Fitting a helical minibinder to a bacterial heme-binding protein

This site on a bacterial heme-binding protein poses a problem of mixed chemistry. One target helix presents arginines, a lysine and an aspartate around an isoleucine, while the nearby loops offer aromatic and aliphatic side chains among exposed backbone groups. A binder has to cover the nonpolar patches without stranding the polar groups between them.

The target sequence is: MNLHTTFRTPLLALASIGVLAFAPEVGEAQLTMAQAQTAVDAAEAEAKANDWNLTILVADADGVPVYMRRMDGAPARTTDIASRKVHVVITTGGTSGAYGQALAAGTVDSIPGGIHYEGGLPILMNGELIGAMSASGARGSEDAQAVMAGLAAIGATGGN

The starting binder, a 63-residue design with three helices, is: SEPDPNDPAEVIARIRELLQEFVDTDAGDYETTDAILAEIHRLRLLLPPAQAAEMDDEASRIL

Backbone model:
Amino acid sequence: MNLHTTFRTPLLALASIGVLAFAPEVGEAQLTMAQAQTAVDAAEAEAKANDWNLTILVADADGVPVYMRRMDGAPARTTDIASRKVHVVITTGGTSGAYGQALAAGTVDSIPGGIHYEGGLPILMNGELIGAMSASGARGSEDAQAVMAGLAAIGATGGN
Amino acid sequence: SEPDPNDPAEVIARIRELLQEFVDTDAGDYETTDAILAEIHRLRLLLPPAQAAEMDDEASRIL
């Protein structure tokens, strides 16, 4: 049954009316705090396995921070860097690393307030952008590796 | 001071100074950090492709 847009009271559906009132619409996947914490836990576990000290940030689809963790040994600046990578991801819909490559090739302009280096990835769930995740504190590729581990832990992808 | 735009070694040296200034600037001083990042980007565009790629790799270790 495709309940796409319009609720209509069926003649025979008295027992089922209440159940339909709580069904979410298709395509309204939303990033939850539980998902953010799970993703950050897995990214931190990857970082610890490699002796990296990272700041790890999860933001929603509007780029508003949901959850940030700064590991012991991650410099305070890494919080600003992680936020600026998220800004690039949300503005472009792609990774901060891919945007940095396009910027270096001269095919795009810099994003004011952004950091255009590896470590920021979109959070894609069923093909839909539900947020962004970033890290800073190691090399850009290592930051991205930790983020990818976090995304995998919640069944998301990051646009590779 | 402004490096010679036709001397990649001077441009690289200036970018390294700016990366260190970025590291040393308070995280909440967005006006200063924005200006530093914009200048790094401007100088990066002066570099030949191979040296620009090396500088991008070096900057990514800090950023």
């Amino acid at each position: 049954m495709n309940l796409h847009t319009t609720f209509r009271t069926p003649l025979l559906a008295l027992a089922s009316i209440g159940v339909l009132a709580f069904a979410p619409e298709v395509g309204e996947a939303q990033l939850t705090m539980a998902q953010a914490q799970t993703a950050v836990d897995a990214a931190e576990a990857e970082a610890k396995a490699n002796d990296w000290n990272l700041t790890i940030l999860v933001a929603d689809a509007d780029g508003v921070p949901v959850y940030m963790r700064r590991m012991d040994g991650a410099p305070a600046r890494t919080t600003d860097i992680a936020s600026r990578k998220v800004h690039v991801v949300i503005t472009t819909g792609g990774t901060s690393g891919a945007y940095g490559q396009a910027l270096a090739a001269g095919t795009v302009d810099s994003i004011p307030g952004g950091i255009h280096y590896e470590g920021g990835l979109p959070i894609l769930m069923n093909g839909e952008l539900i947020g962004a995740m970033s890290a800073s504190g190691a090399r850009g590729s290592e930051d991205a590796q930790a983020v990818m581990a976090g995304l995998a832990a919640i069944g998301a992808t990051g646009g590779n | 001071s402004e490096p010679d735009p036709n001397d990649p070694a001077e441009v690289i040296a200036r970018i390294r100074e700016l990366l260190q200034e970025f590291v040393d600037t308070d995280a909440g001083d967005y006006e200063t950090t924005d200006a530093i990042l914009a200048e790094i980007h401007r100088l990066r565009l002066l570099l030949p492709p191979a040296q620009a790629a090396e500088m991008d790799d070096e900057a990514s270790r800090i950023l």

All structures here are computed, and each effect on binding is judged from the modelled interface, with nothing measured. Each round makes one mutation in the template, meaning the best design so far, which at first is the starting binder.

The first round changes Leu37 to His in the binder's second helix, where the leucine lies against target Arg84 and Ile115. Predicted binding is about the same. The histidine keeps the Ile115 contact, reaches Tyr117 and hydrogen-bonds to His116 and the Gly114 backbone. These bonds may only repay the cost of shedding water from a polar ring, and the template keeps its leucine.

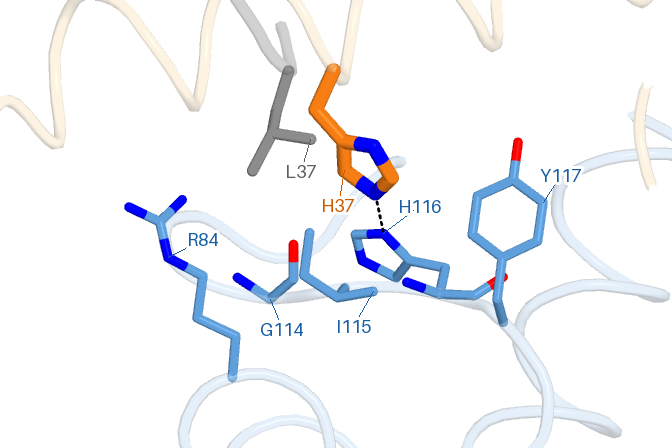
Leu37 to His beside target Arg84 and Gly114 through Tyr117, with the old side chain gray, the new one orange and target residues blue. Each close-up shows one of several predicted models, with close polar atoms joined by dashes; the text goes by what most predictions agree on, which may be fewer bonds.

Next comes Thr25 to Gln, in the loop after the binder's first helix, where the threonine has no lasting contact with the target. The modelled interaction is essentially unchanged. Glutamine finds no steady partner either, and although binder Ala27 now meets target Ala76, the mutation is not kept.

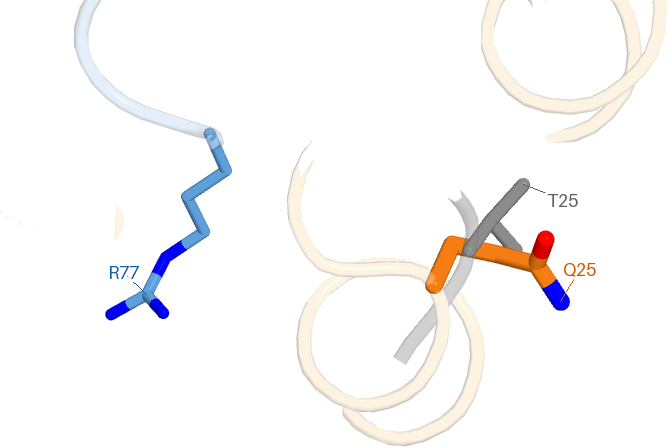
Thr25 to Gln, shown with target Arg77.

Val23 to Ile enlarges a first-helix residue that only grazes target Arg77. There is no appreciable predicted gain or loss. Isoleucine rests more fully against the arginine, but the added contact seems to be worth little, so valine stays.

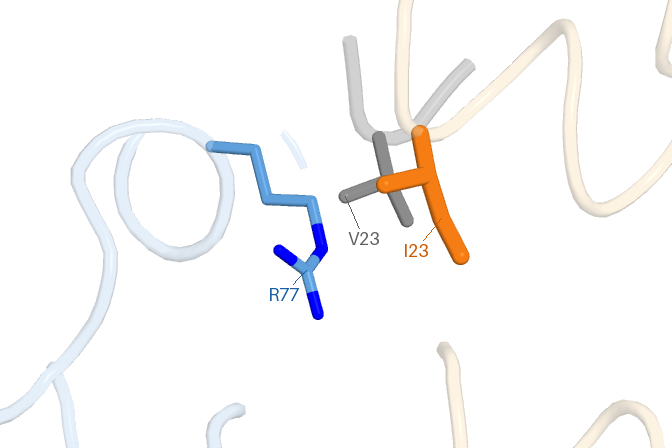
Val23 to Ile beside target Arg77.

In the binder's third helix, Ser60 to Val alters a residue whose backbone hydrogen-bonds to that of target Gly140. The predicted loss is large. The binder no longer settles into a reliable position, so there are no new contacts to interpret. Possibly a branched side chain cannot fit where the two backbones approach so closely. Serine is retained.

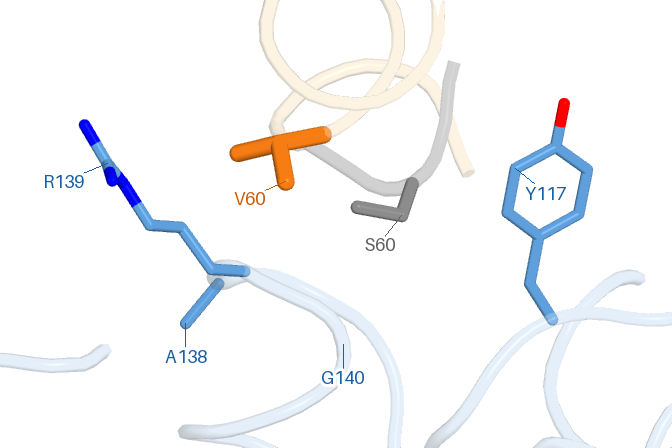
Ser60 to Val, with target Tyr117, Ala138, Arg139 and Gly140.

Tyr30 to Arg replaces a second-helix ring that just brushes target Asp80 and Arg84. This is predicted to improve binding. The arginine forms a salt bridge with Asp80, which probably outweighs the repulsion from nearby Arg84. The Arg30 design becomes the template.

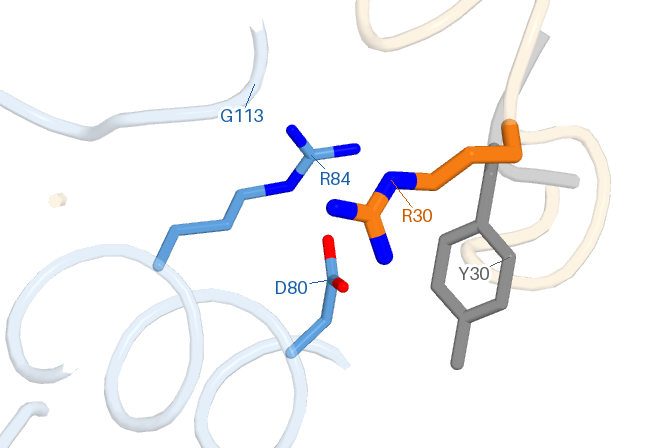
Tyr30 to Arg, with target Asp80, Arg84 and Gly113.

Back in the binder's loop, Ala27 to Val adds bulk to a residue that sits against target Asp80. The modelled interaction gets stronger. Valine lies instead against Ala76 and Arg77, and its methyl groups likely suit the alanine and the hydrocarbon stem of the arginine better than they would a carboxylate. Val27 joins Arg30 in the template.

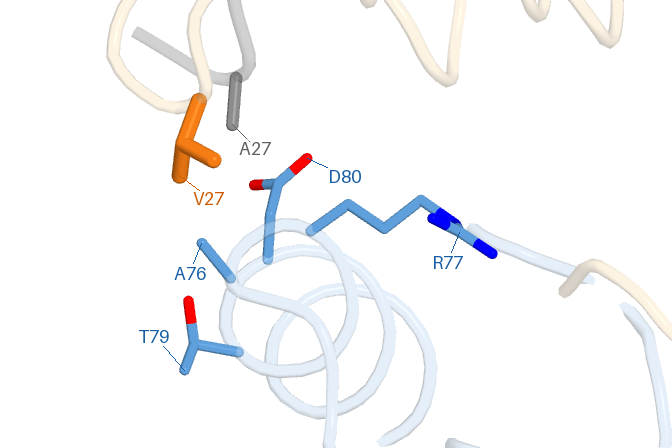
Ala27 to Val, with target Ala76, Arg77, Thr79 and Asp80.

Ala59 to Pro changes a third-helix residue in contact with target Tyr117. The result is a large predicted loss. Proline still touches the ring, but binder Asp56 and Ser60 no longer do. Lacking an amide hydrogen, proline may distort the helix that holds these residues against the tyrosine. The template is unchanged.

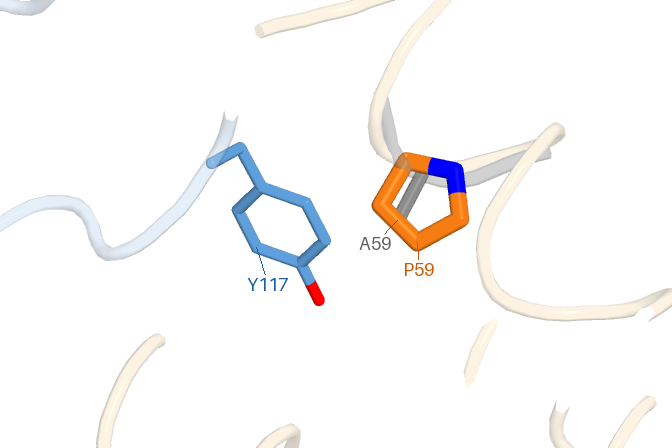
Ala59 to Pro beside target Tyr117.

Leu45 to Pro falls in the binder's second helix, where the leucine has only glancing contact with target Leu103. The modelled interaction gets much stronger, and Pro45 enters the template. The proline itself merely skims Leu103, Ala104 and Gly106. Its neighbour, binder Arg44, now lies against target Gly100 and hydrogen-bonds to the backbones of Gly100 and His116, while binder Ser60 leaves Tyr117. The benefit is probably indirect, perhaps a local reshaping that seats this end of the helix better.

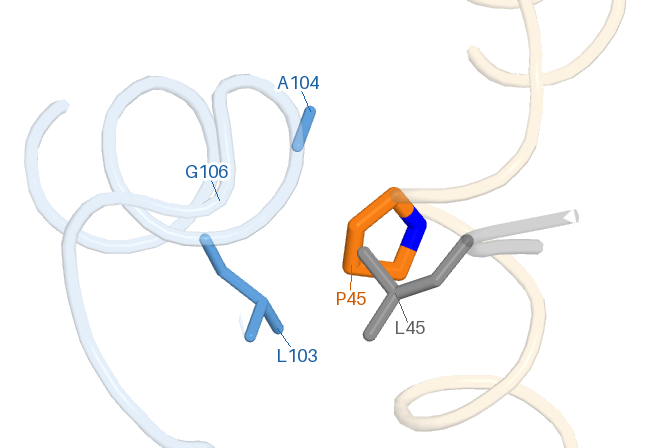
Leu45 to Pro, with target Leu103, Ala104 and Gly106.

Arg44 to Ile removes that neighbouring arginine, which besides its hydrogen bonds lies against target Gly100, Ala104 and Tyr117. This is predicted to impair binding severely. Isoleucine hardly reaches Tyr117, and binder His41 loses its hold on target His116, for which a new bond from binder Asp56 to Tyr117 does not compensate. A nonpolar side chain may be a poor match for the exposed backbone here, and arginine stays.

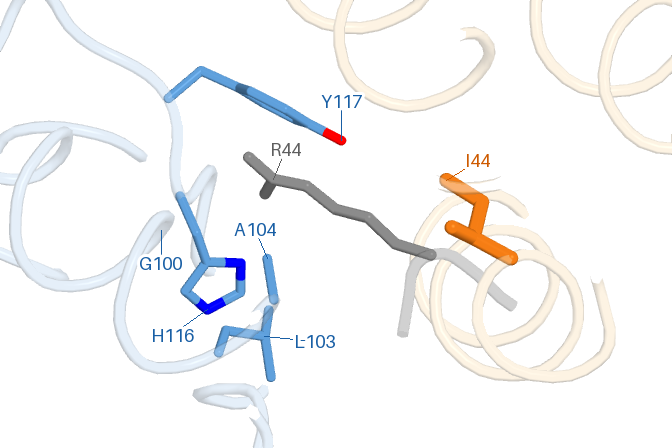
Arg44 to Ile, with target Gly100, Leu103, Ala104, His116 and Tyr117.

Leu63 to Arg changes the binder's C-terminal residue. The leucine nestles among target Ile81, Ile115 and Tyr117, while its backbone hydrogen-bonds to Lys85 and Ser136. A large predicted loss follows. The arginine gives up all of this for a backbone hydrogen bond with Arg77, and binder Arg30, His41 and Arg44 also lose contacts. A charged side chain is presumably unwelcome in this nonpolar pocket, so the template keeps leucine.

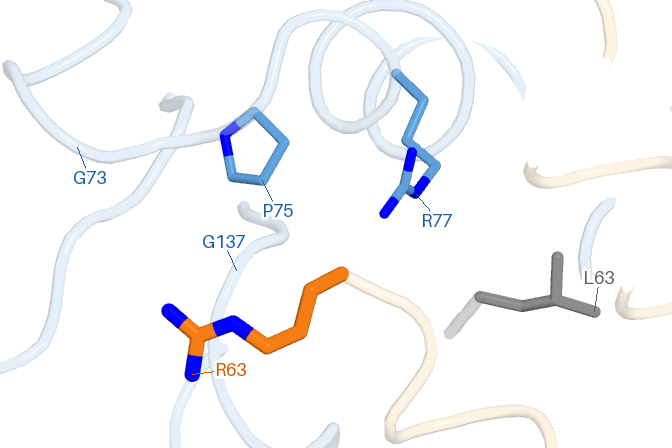
Leu63 to Arg, with the old binder laid onto the new pose and target Gly73, Pro75, Arg77 and Gly137 drawn.

Arg44 to Val puts a short, branched residue in place of the arginine that bridges the target's Gly100 and His116 backbones. The modelled interaction gets much weaker. Valine makes no consistent contact with the target and, like isoleucine, offers nothing polar to those backbone groups, which may explain the similar result. It is dropped.

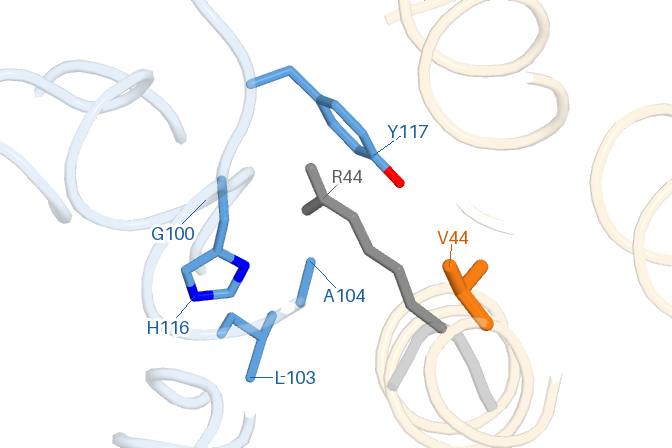
Arg44 to Val, with target Gly100, Leu103, Ala104, His116 and Tyr117.

Val27 to Asn makes a polar residue of the one lying against target Ala76 and Arg77. This is predicted to impair binding. Asparagine hydrogen-bonds to the Ala76 backbone and touches Arg77 and Asp80, yet farther away binder Arg44 loses its bonds to Gly100 and His116. Valine's nonpolar fit may position the whole binder better, and it remains in the template.

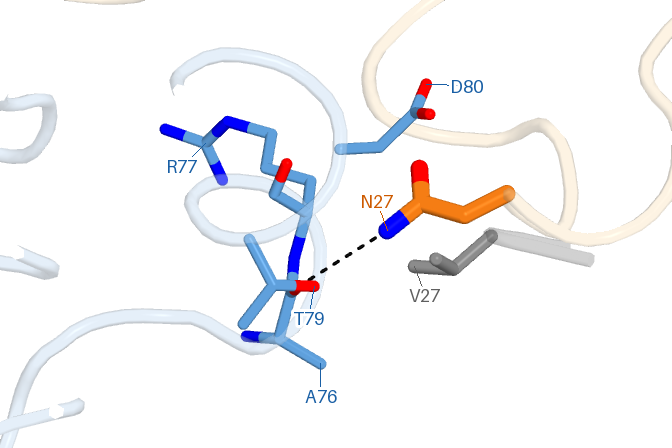
Val27 to Asn, with target Ala76, Arg77, Thr79 and Asp80.

Arg44 to Asn substitutes a small amide for the long side chain that reaches target Gly100, Ala104, His116 and Tyr117. Predicted binding holds about level, and the template stays as it is. Asparagine has no stable target contact, while binder His41 gains Tyr117 but loses Ser110 and its hydrogen bond to His116. The contacts do not explain this tolerance. Arginine's hydrogen bonds are evidently dispensable in the model, and polarity itself may be what separates asparagine from isoleucine and valine.

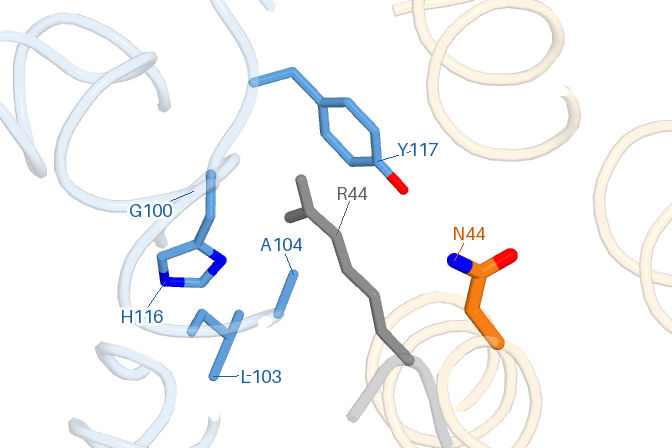
Arg44 to Asn, with target Gly100, Leu103, Ala104, His116 and Tyr117.

Leu63 to Asn swaps the leucine held among target Ile81, Ile115 and Tyr117 for a polar residue of similar size. The predicted loss is large. Only the backbone bond to Ser136 survives at this position, and binder Arg44 loses part of its grip. Since a neutral amide fares as poorly as arginine, the pocket appears to need hydrophobic filling, and Leu63 is retained.

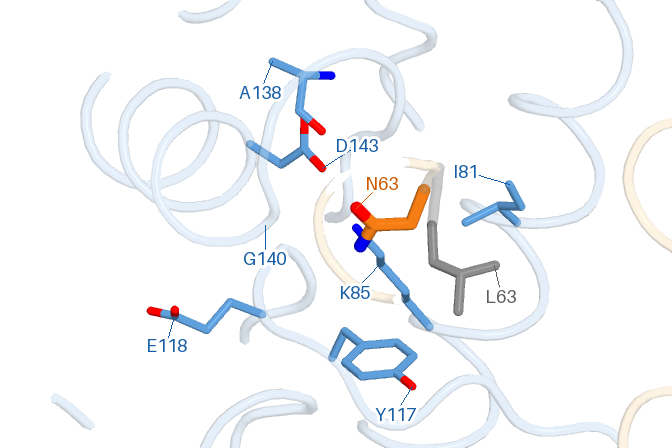
Leu63 to Asn, with target Ile81, Lys85, Tyr117, Glu118, Ala138, Gly140 and Asp143.

Val23 to Met lengthens a binder residue that, in the current template, rests against target Arg77. The modelled interaction is neither clearly stronger nor weaker. Methionine makes the same contact, suggesting, as isoleucine did, that extra nonpolar bulk adds little here. Valine is kept.

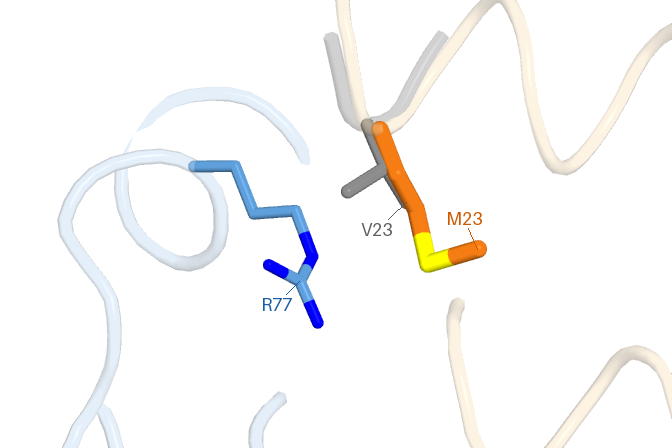
Val23 to Met beside target Arg77.

Arg44 to Met keeps a long, flexible side chain but removes the group that hydrogen-bonds to target Gly100 and His116. Binding is predicted to be much impaired, and arginine stays. Methionine only grazes Tyr117. Binder Asp56 and Ser60 gain contacts with that tyrosine, but binder Asp57 loses its salt bridge to target Arg139 and Leu63 its bond to Ser136. Across the variants at position 44, polarity seems to count for more than length.

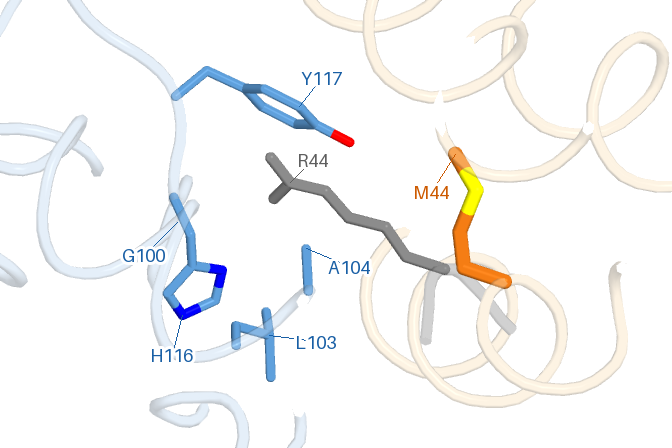
Arg44 to Met, with target Gly100, Leu103, Ala104, His116 and Tyr117.

Ala59 to Leu enlarges the small binder residue facing target Tyr117. The modelled interaction gets weaker, though less drastically than with proline. Leucine still meets the ring, but binder Arg44 comes away from Gly100 and Ala104. The extra bulk may prop the surfaces apart, so this position probably needs to be both small and comfortable in a helix. Alanine remains.

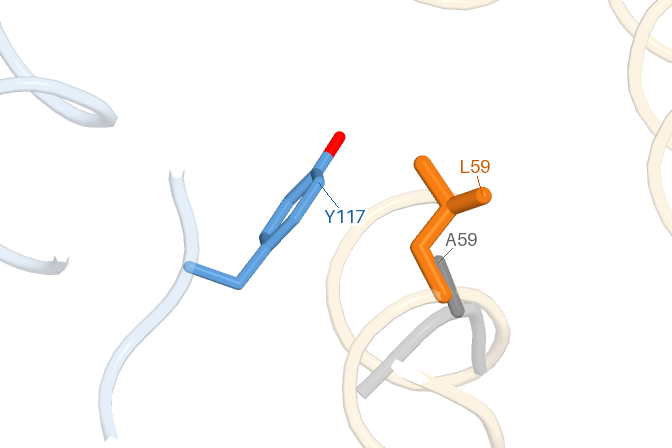
Ala59 to Leu beside target Tyr117.

Ile62 to Gln alters a third-helix residue that lightly touches target Arg77, Ile81 and Ser136. It brings a large predicted loss and is not adopted. Glutamine keeps only a faint contact with Ile81, while binder Arg30 loses its contact with Arg84 and Arg44 leaves Gly100. Such light contacts hardly explain so large an effect. Isoleucine may help hold the binder's own fold together next to Leu63.

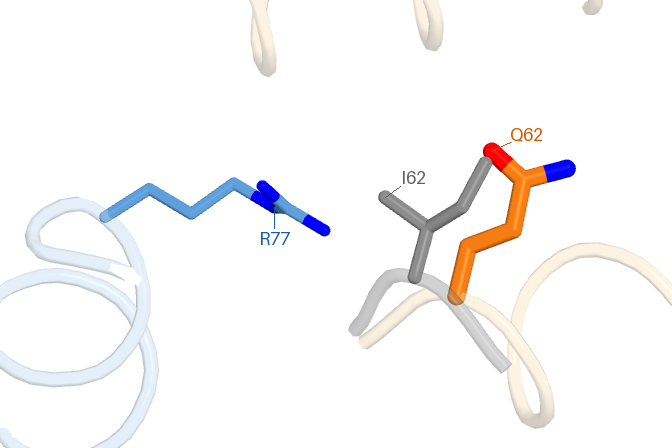
Ile62 to Gln, shown with target Arg77.

The best design overall carries Tyr30 to Arg, Ala27 to Val and Leu45 to Pro. Its interface is modelled with confidence, and it shows a large predicted gain over the starting binder.

Its sequence is: SEPDPNDPAEVIARIRELLQEFVDTDVGDRETTDAILAEIHRLRPLLPPAQAAEMDDEASRIL

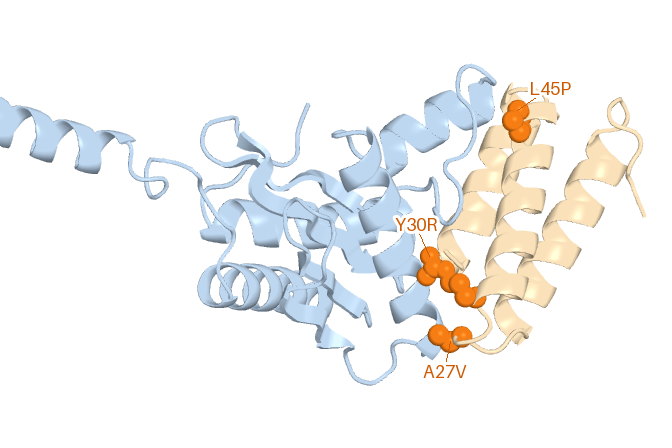
The whole final complex, with the target pale blue, the binder pale orange and the side chains that differ from the start as orange spheres.

For this target, the predictions favor a hydrophobic anchor at binder position 63, with leucine filling the pocket of target Ile81, Ile115 and Tyr117 and its backbone bonded to Lys85 and Ser136. Nearby they favor isoleucine at 62 and small residues at 59 and 60. Along the target's charged helix, they favor valine at 27 against Ala76 and Arg77, and arginine at 30 paired with Asp80. Binder Phe22 against Ile81, Thr33 and Asp34 bonded to Arg84, His41 at His116 and Asp57 at Arg139 also contribute to the modelled interface, though they remain untested by mutation.

Near the target's Gly100 to Ala104 stretch, the predictions favor proline at binder position 45 and a polar residue at 44, where arginine and asparagine do about equally well. Positions 23, 25 and 37 tolerate the changes tried, with no predicted gain. The things to avoid are nonpolar side chains at 44, polar ones at 27, 62 and 63, proline or added bulk at 59, and valine at 60.